# Mutating a minibinder against an Actinomycetota cupin protein

The target is a cupin domain-containing protein from Actinomycetota.

Target sequence: MHHLNVAACEFEYDDSDPAGYRCGVVRAGALLAAKETAIKLYEIPPGESLCPYHYEYAEEWLFVIEGEVAVRTPDGEQGVRSGALVCFSAGPDGAHKLTNRSAQPSRVILFSSSREPAIAVYPDSDKIGVWPGDDRDSVMLRRSDGDVPYYDGEV

Starting binder: GLSEEEKEALIQRQKDYEDEQIEAVQEANENAEKPLFTPKDLEIIIKALKAGFEHYKERVEAAN

The predicted pose of the binder on its target:
């Protein structure tokens, strides 16, 4: 049996992450040979956010191991603390951004399907991400202007 | 390795999941007051999914 103690992890930081999104990560699902689900542990330093505001077309769960995190959703922003469990639904209602607005590191678990294809939408930056199962076919595209009225741009 | 029956099951399971994702995106568009995806966005998404599925099939067919 392989196991990981979520209370005593060594988080890895990637110096190439931009300021504001620099978090430590443990890819627990991969370490424990999970095949259909992904579990990632994150350490979110004060002032950092985990990911840009986004939603996917799969459910994602948040569990707060330690500390507190501000959770922005379509309903607004709400702080949650150690022991909190949150489910982000598939689709726009599940949009979220996690930010540590406290003075201490926070540590969380994100749990989701690791299944591809995966689609994500980033409403703040008008981007759509598609991970179809092979990196060669992955796209990150800037959303187009959408459907426009017939005479849009005409004089 | 995997039998031909097991390979076929894996491929079908992946296709079914791809169809579920496409349906979810289309239903969200249908139910929203403002379209979440333009027809052009959907075309790009579907093209990427189709290519990714073909590469998945290749990997399954090559498995022992």
């Amino acid at each position: 049996m392989h196991h990981l103690n979520v209370a005593a992890c060594e988080f890895e930081y990637d110096d190439s992450d931009p300021a504001g999104y620099r978090c430590g990560v443990v890819r627990a699902g991969a370490l424990l040979a999970a095949k259909e689900t992904a579990i990632k542990l994150y350490e979110i330093p004060p002032g950092e956010s985990l990911c840009p505001y986004h939603y996917e077309y799969a459910e994602e769960w948040l569990f707060v191991i330690e500390g507190e995190v501000a959770v922005r959703t379509p309903d607004g922003e709400q702080g949650v603390r150690s022991g909190a469990l949150v489910c982000f639904s598939a689709g726009p209602d599940g949009a979220h951004k996690l930010t540590n607005r406290s003075a201490q590191p926070s540590r969380v678990i994100l749990f989701s399907s690791s299944r591809e294809p995966a689609i994500a939408v980033y409403p703040d930056s008008d981007k759509i991400g598609v991970w179809p199962g092979d990196d060669r076919d992955s796209v990150m595209l800037r959303r187009s202007d959408g459907d426009v009225p017939y005479y849009d741009g005409e004089v | 390795g995997l039998s031909e029956e097991e390979k076929e099951a894996l491929i079908q399971r992946q296709k079914d999941y791809e169809d579920e994702q496409i349906e979810a995106v289309q239903e969200a568009n249908e139910n929203a007051e403002k379209p979440l995806f333009t027809p052009k966005d959907l075309e790009i998404i579907i093209k990427a999914l189709k290519a990714g599925f073909e590469h998945y099939k290749e990997r399954v067919e090559a498995a022992n």

All structures and binding outcomes here come from computation, and none is measured.

## Candidate 1

Applied to the starting binder, Q14M, Y17M, E18N and A51H are predicted to disfavor binding. Neither version docks reliably, so contacts cannot explain the decline. The start remains the current lead.

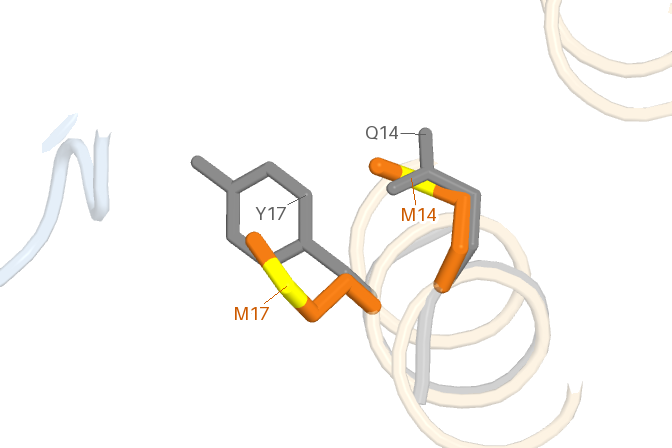
Y17M and Q14M, old binder overlaid on the new pose, with old side chains gray, new ones orange and no target residue (otherwise blue) close enough to draw. Dashes in these pictures mark polar contacts in a single prediction; the description keeps to bonds found in a majority of the models.

## Candidate 2

The combination R13Y, E18P, Q21Y and D41Q weakens the predicted interaction. Placement stays uncertain, though proline at binder position 18 may disrupt helix 1.

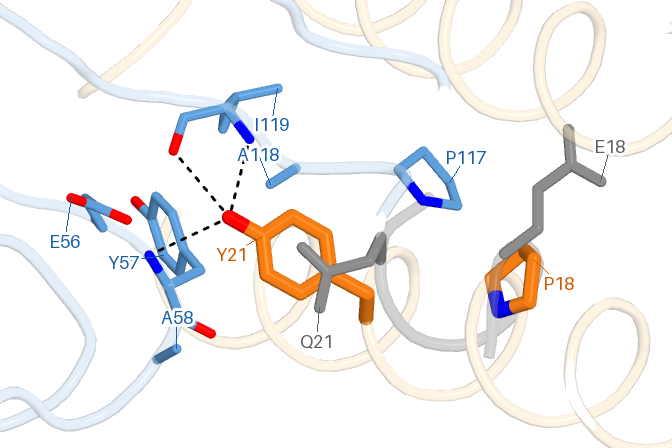
Q21Y and E18P with target Tyr57, Pro117 and Ile119.

## Candidate 3

With Q14L, Y17F, E18N and Q21E, the predicted verdict is an impaired binder. These helix 1 mutations again yield no dependable interface to interpret.

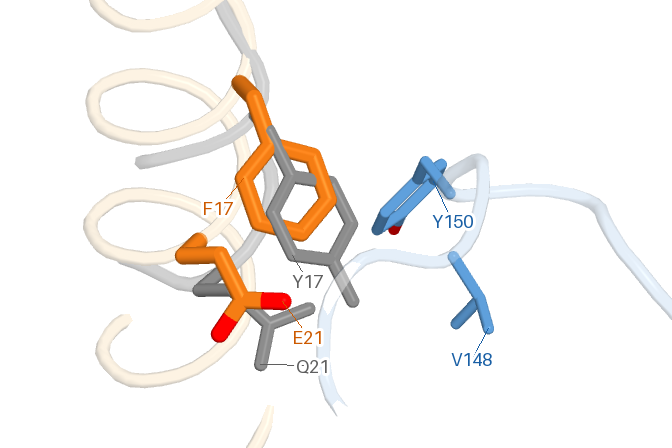
Y17F and Q21E with target Val148 and Tyr150, old binder overlaid on the new pose.

## Candidate 4

The F37H variant is predicted to bind far more tightly than the current lead, and replaces it. A well-defined complex appears, with His37, in the loop between the binder's helices, hydrogen bonding to target Tyr57. Histidine keeps a flat ring but adds polar nitrogens that phenylalanine lacks, which plausibly fixes the orientation.

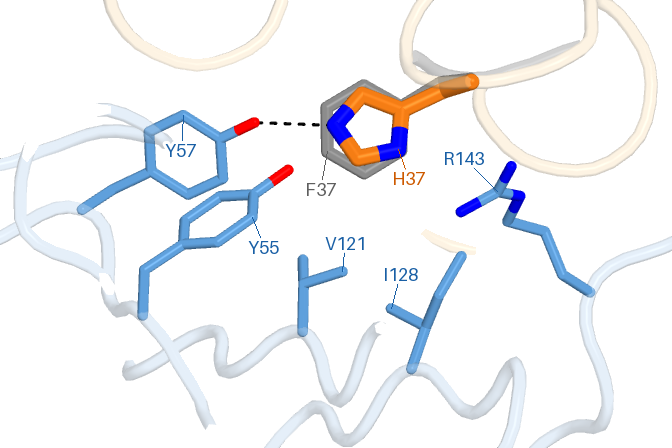
F37H with target Tyr55, Tyr57, Val121, Ile128 and Arg143.

## Candidate 5

Applied to the current lead, Q14D, A28K, L49M and R59K strongly disfavor predicted binding. Docking becomes uncertain. In the lead, Gln14 hydrogen bonds to the target's Glu116 backbone, Ala28 and Leu49 meet target Tyr57 and Pro117 respectively, and Arg59 pairs with target Asp134. Any of these may be disturbed.

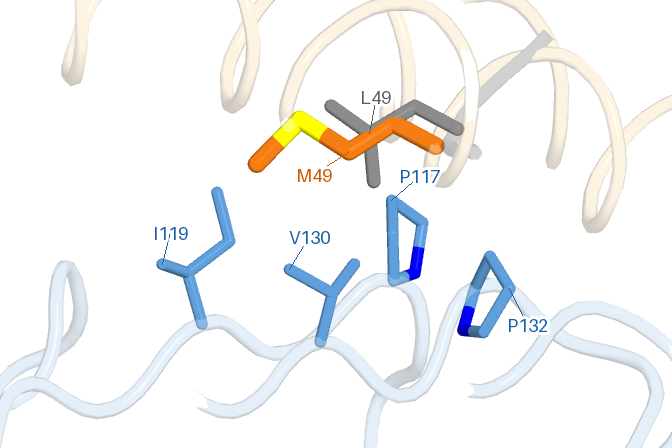
L49M with target Pro117, Ile119, Val130 and Pro132, variant overlaid on the earlier pose.

## Candidate 6

The pair D41E and L49V strengthens the predicted interaction, giving a new lead. In helix 2, Glu41 forms a salt bridge with target Arg143, presumably through its longer reach, while binder positions 38 and 41 give up hydrogen bonds to target Ser144. The smaller Val49 keeps target Pro117 but leaves Val130 and Pro132. The salt bridge may outweigh these losses, though neither mutation is tested alone.

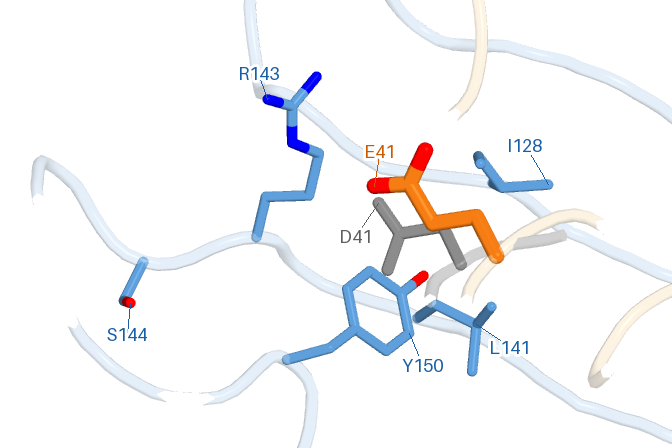
D41E with target Ile128, Leu141, Arg143 and Ser144.

## Candidate 7

For R13Y with A48W, the modelled result is a severely impaired binder. Tyr13 hydrogen bonds to target Arg115 but forfeits the salt bridge to target Glu36. Trp48 extends beyond target Val130 to Asp137, Ser138 and Val139, while binder Gln21 loses target Pro117 and binder Ile45 shifts from Val130 to Ile119. The bulky indole may pry the helices out of position.

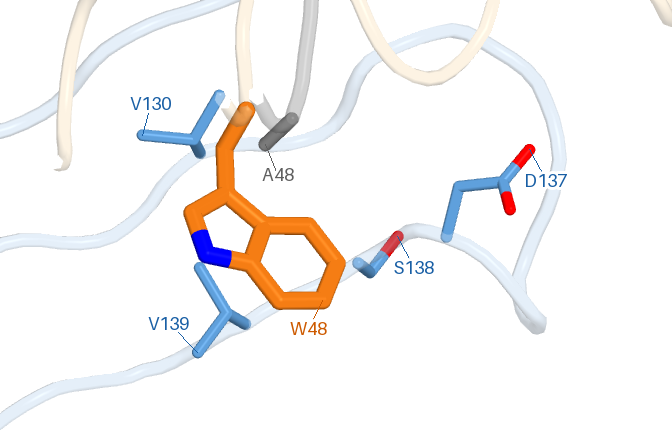
A48W with target Val130, Asp137, Ser138 and Val139.

## Candidate 8

A candidate carrying Y17D, V25I, A51R and H55R is expected to bind far less tightly than the current lead. Asp17 and Arg55 gain salt bridges to target Arg115 and Asp137 respectively, while positions 25 and 51 keep their partners. However, the Tyr17 ring no longer covers target Glu116 and Pro117, and binder Gln21 loses its hydrogen bond to the target's Tyr57 backbone. Added charge pairs apparently cannot compensate.

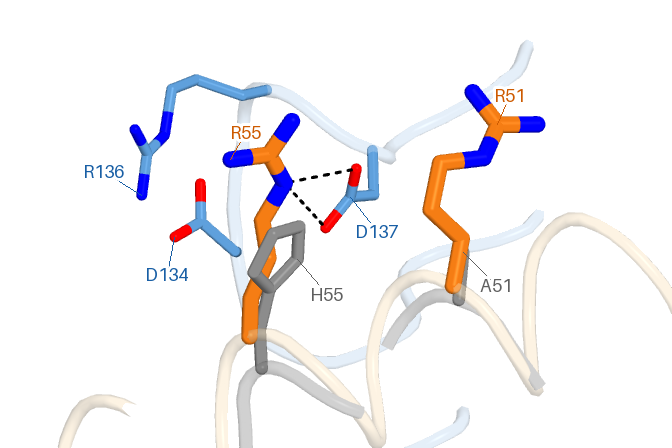
H55R and A51R with target Asp134, Arg136 and Asp137.

## Candidate 9

Introducing Y17W, E18M, E41Y and R59P heavily disfavors predicted binding, and no reliable complex remains. Tyr41 and Pro59 cannot supply the lead's salt bridges to target Arg143 and Asp134, and proline may also distort helix 2.

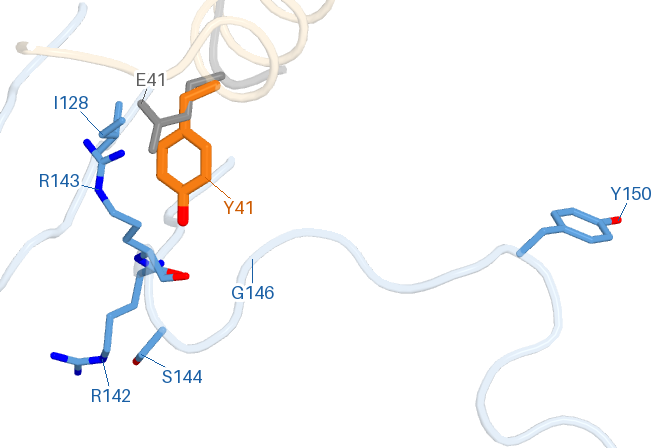
E41Y with target Ile128, Arg143 and Ser144.

## Candidate 10

Together, Q21W and I44T greatly weaken the predicted interaction, leaving the binder's position unresolved. Tryptophan may not fit where Gln21 lies against target Tyr57 and Pro117, and threonine offers target Leu141 less nonpolar surface than Ile44.

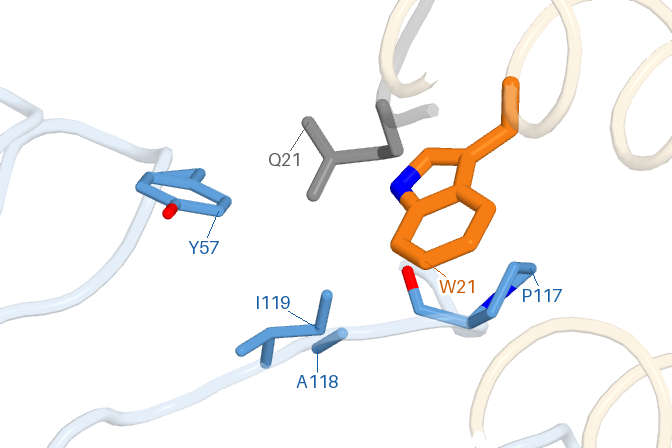
Q21W with target Tyr57, Pro117 and Ile119.

## Candidate 11

The computed verdict on R13N, Y17L, V25A and T38V is a much poorer binder, with no settled placement. Smaller residues at binder positions 17 and 25 probably thin the packing against target Pro117, Tyr57 and Ile119, and Asn13 cannot form a salt bridge with target Glu36.

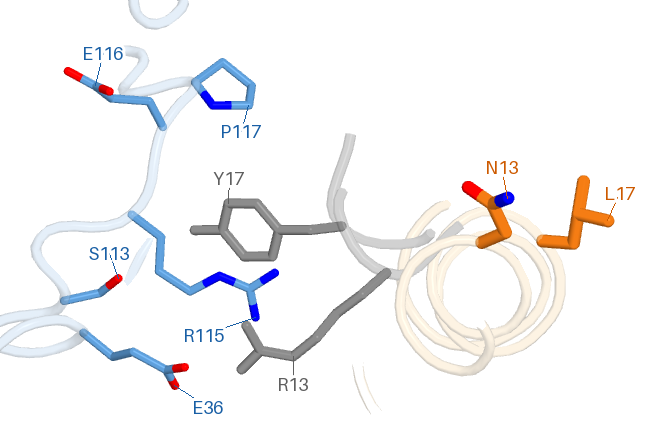
Y17L and R13N with target Glu36, Arg115, Glu116 and Pro117, variant overlaid on the earlier pose.

## Candidate 12

With R13K, Q21R, E41S and A48G, the complex is predicted to be far weaker than the current lead's. The docking is unreliable. Ser41 lacks the charge to pair with target Arg143, and Gly48 removes the methyl group resting on target Val130, both plausible costs.

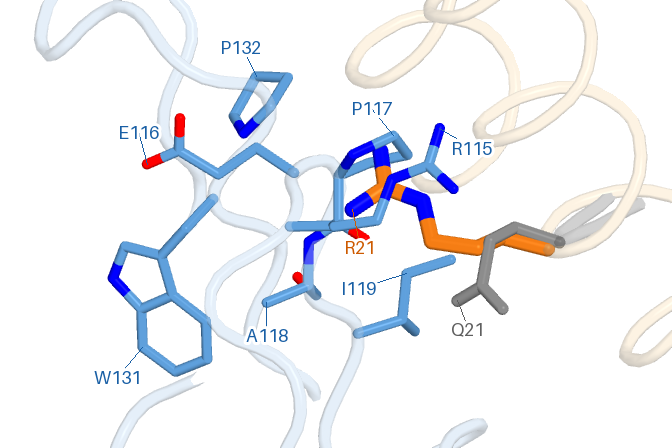
Q21R with target Arg115, Pro117 and Ile119, variant overlaid on the earlier pose.

## Candidate 13

Applied together, Y17R, V25I, A51R and G52M sharply disfavor predicted binding and leave no trustworthy interface. Arg17 would put positive charge beside target Arg115. Binder Gly52 approaches closely enough for a backbone hydrogen bond to target Asp137, so methionine may lack room.

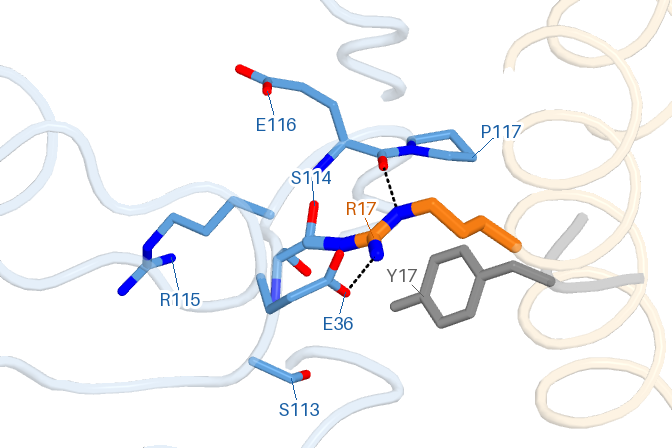
Y17R with target Glu36, Arg115, Glu116 and Pro117.

## Candidate 14

The set R13D, H37Y, E41I and G52Y substantially weakens the predicted interaction, and the binding mode becomes ambiguous. It replaces the histidine that bonds to target Tyr57, removes the charge facing target Arg143 and adds bulk near target Asp137. Their separate costs are unknown.

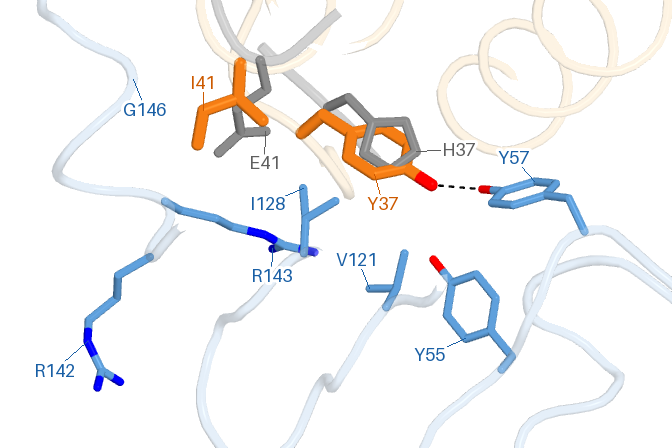
H37Y and E41I with target Tyr55, Tyr57, Ile128 and Arg143.

## Candidate 15

For A24L, A28M, N31E and H55R, the prediction is an improved binder, which becomes the current lead. Leu24 packs against target Tyr57, which alanine only grazed, and Met28 reaches past that ring to target Ala90 and Gly91. Arg55 trades a hydrogen bond for a salt bridge with target Asp137, despite nearby Arg136. Glu31 makes no lasting contact, and binder Arg59 loses its pairing with target Asp134. Since H55R also occurs in candidate 8, the added nonpolar packing is an attractive but unproven explanation.

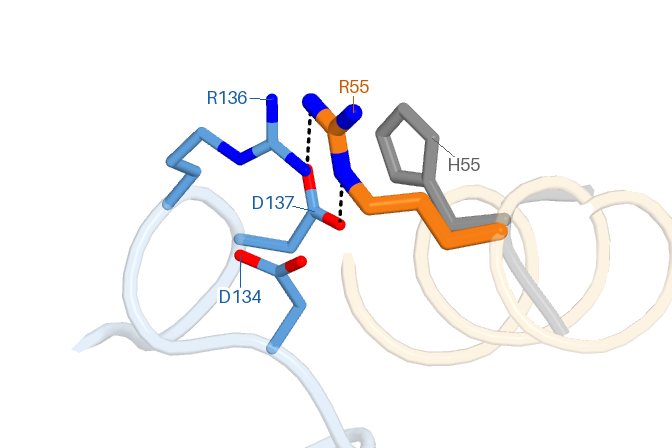
H55R with target Asp134, Arg136 and Asp137.

## Candidate 16

The variant with R13D, E18T, E20S and Q21I is predicted to bind more tightly than the current lead, and is carried forward. Arg13 paired with target Glu36 but sat near the like-charged Arg115; Asp13 instead forms a salt bridge with that arginine. Binder Gln14 gains a hydrogen bond to it too. Ile21 gives up the bond to the target's Tyr57 backbone but offers Pro117 a nonpolar partner. Thr18 largely withdraws from Pro117, and Ser20 stays clear of the target. Better charge matching may contribute, although R13D does not rescue candidate 14.

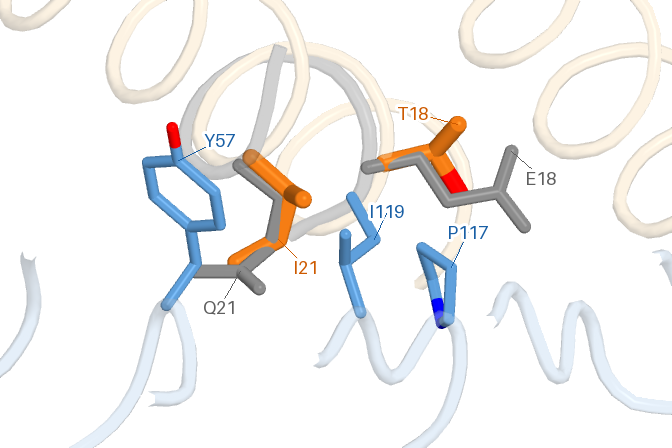
Q21I and E18T with target Tyr57, Pro117 and Ile119.

## Candidate 17

Applied to the current lead, M28Q and H37D strongly disfavor predicted binding. Gln28 keeps target Tyr57 but exchanges Ala90 and Gly91 for Pro92, and Asp37 loses the hydrogen bond to Tyr57. Binder Leu36, Glu41 and Ile45 also shed packing, suggesting that the disturbance spreads into helix 2.

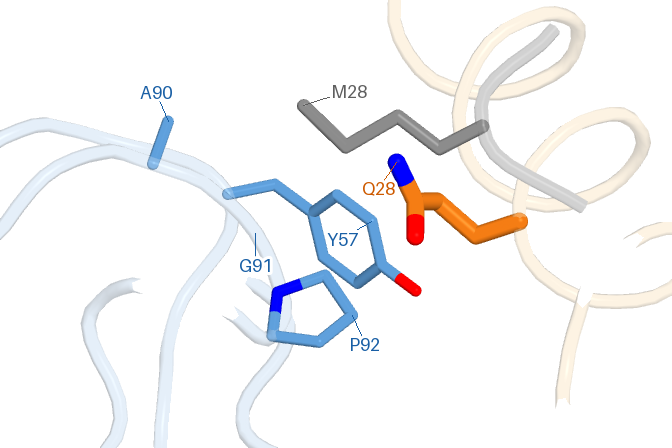
M28Q with target Tyr57, Ala90, Gly91 and Pro92.

## Candidate 18

Combining Y17E, I21F, E41L and R55Y markedly weakens the predicted interaction, and the complex is no longer well defined. Leu41 and Tyr55 cannot form the salt bridges to target Arg143 and Asp137, while both helix 1 mutations probably alter the fit against target Pro117.

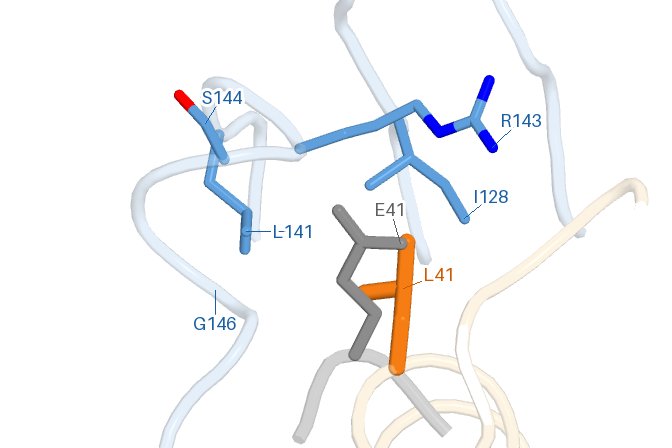
E41L with target Ile128, Leu141 and Arg143.

## Candidate 19

The predicted verdict on T38V is an impaired binder. Neither threonine nor valine at this binder loop position touches the target consistently, so contacts do not explain the decline. The lost hydroxyl may have helped shape the loop.

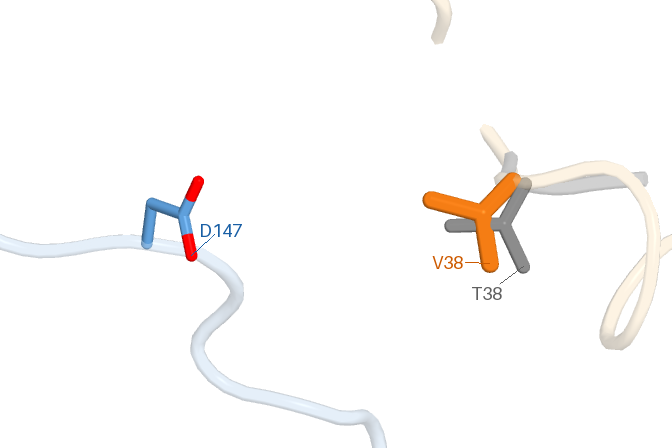
T38V with target Asp147.

## The resulting design

Candidate 16 is the best overall, with a confidently modelled interface and far better predicted binding than the start. It accumulates the mutations of candidates 4, 6, 15 and 16.

Final binder: GLSEEEKEALIQDQKDYTDSIIELVQEMNEEAEKPLHTPKELEIIIKAVKAGFERYKERVEAAN

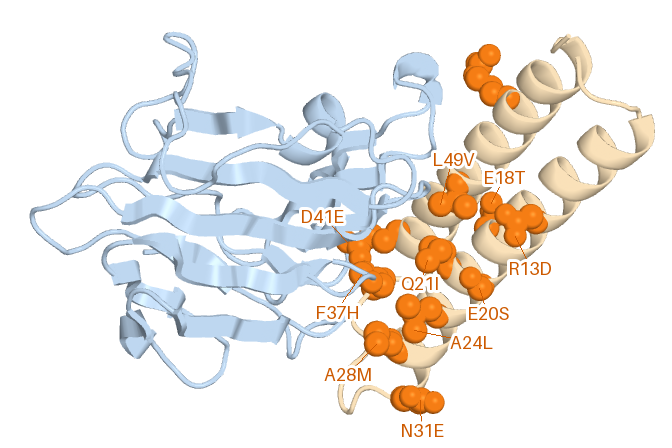
The final complex, target pale blue and binder pale orange, with side chains that differ from the start as orange spheres.

## What the predictions favor

The predictions favor a nonpolar core bordered by matched charges. At target Tyr57, they favor a hydrogen bond from binder His37, the only gain traced to a single mutation, supported by hydrophobic Leu24, Val25 and Met28. Target Pro117 takes the binder's aromatic Tyr17 and aliphatic Ile21 and Val49. Binder Ile44, Ile45 and the small Ala48 cover the target's strand residues Ile119, Ile128, Val130 and Leu141. Around this core, binder Asp13 and Glu41 pair with target Arg115 and Arg143, and binder Arg55 with target Asp137.

Once a complex is established, every candidate that replaces binder Tyr17, His37 or Glu41 has much weaker predicted binding, as do those with large side chains at positions 21, 48 or 52. These mutations come in groups, so each warning is an inference. The predictions also favor threonine over valine at binder position 38, despite its lack of steady target contact.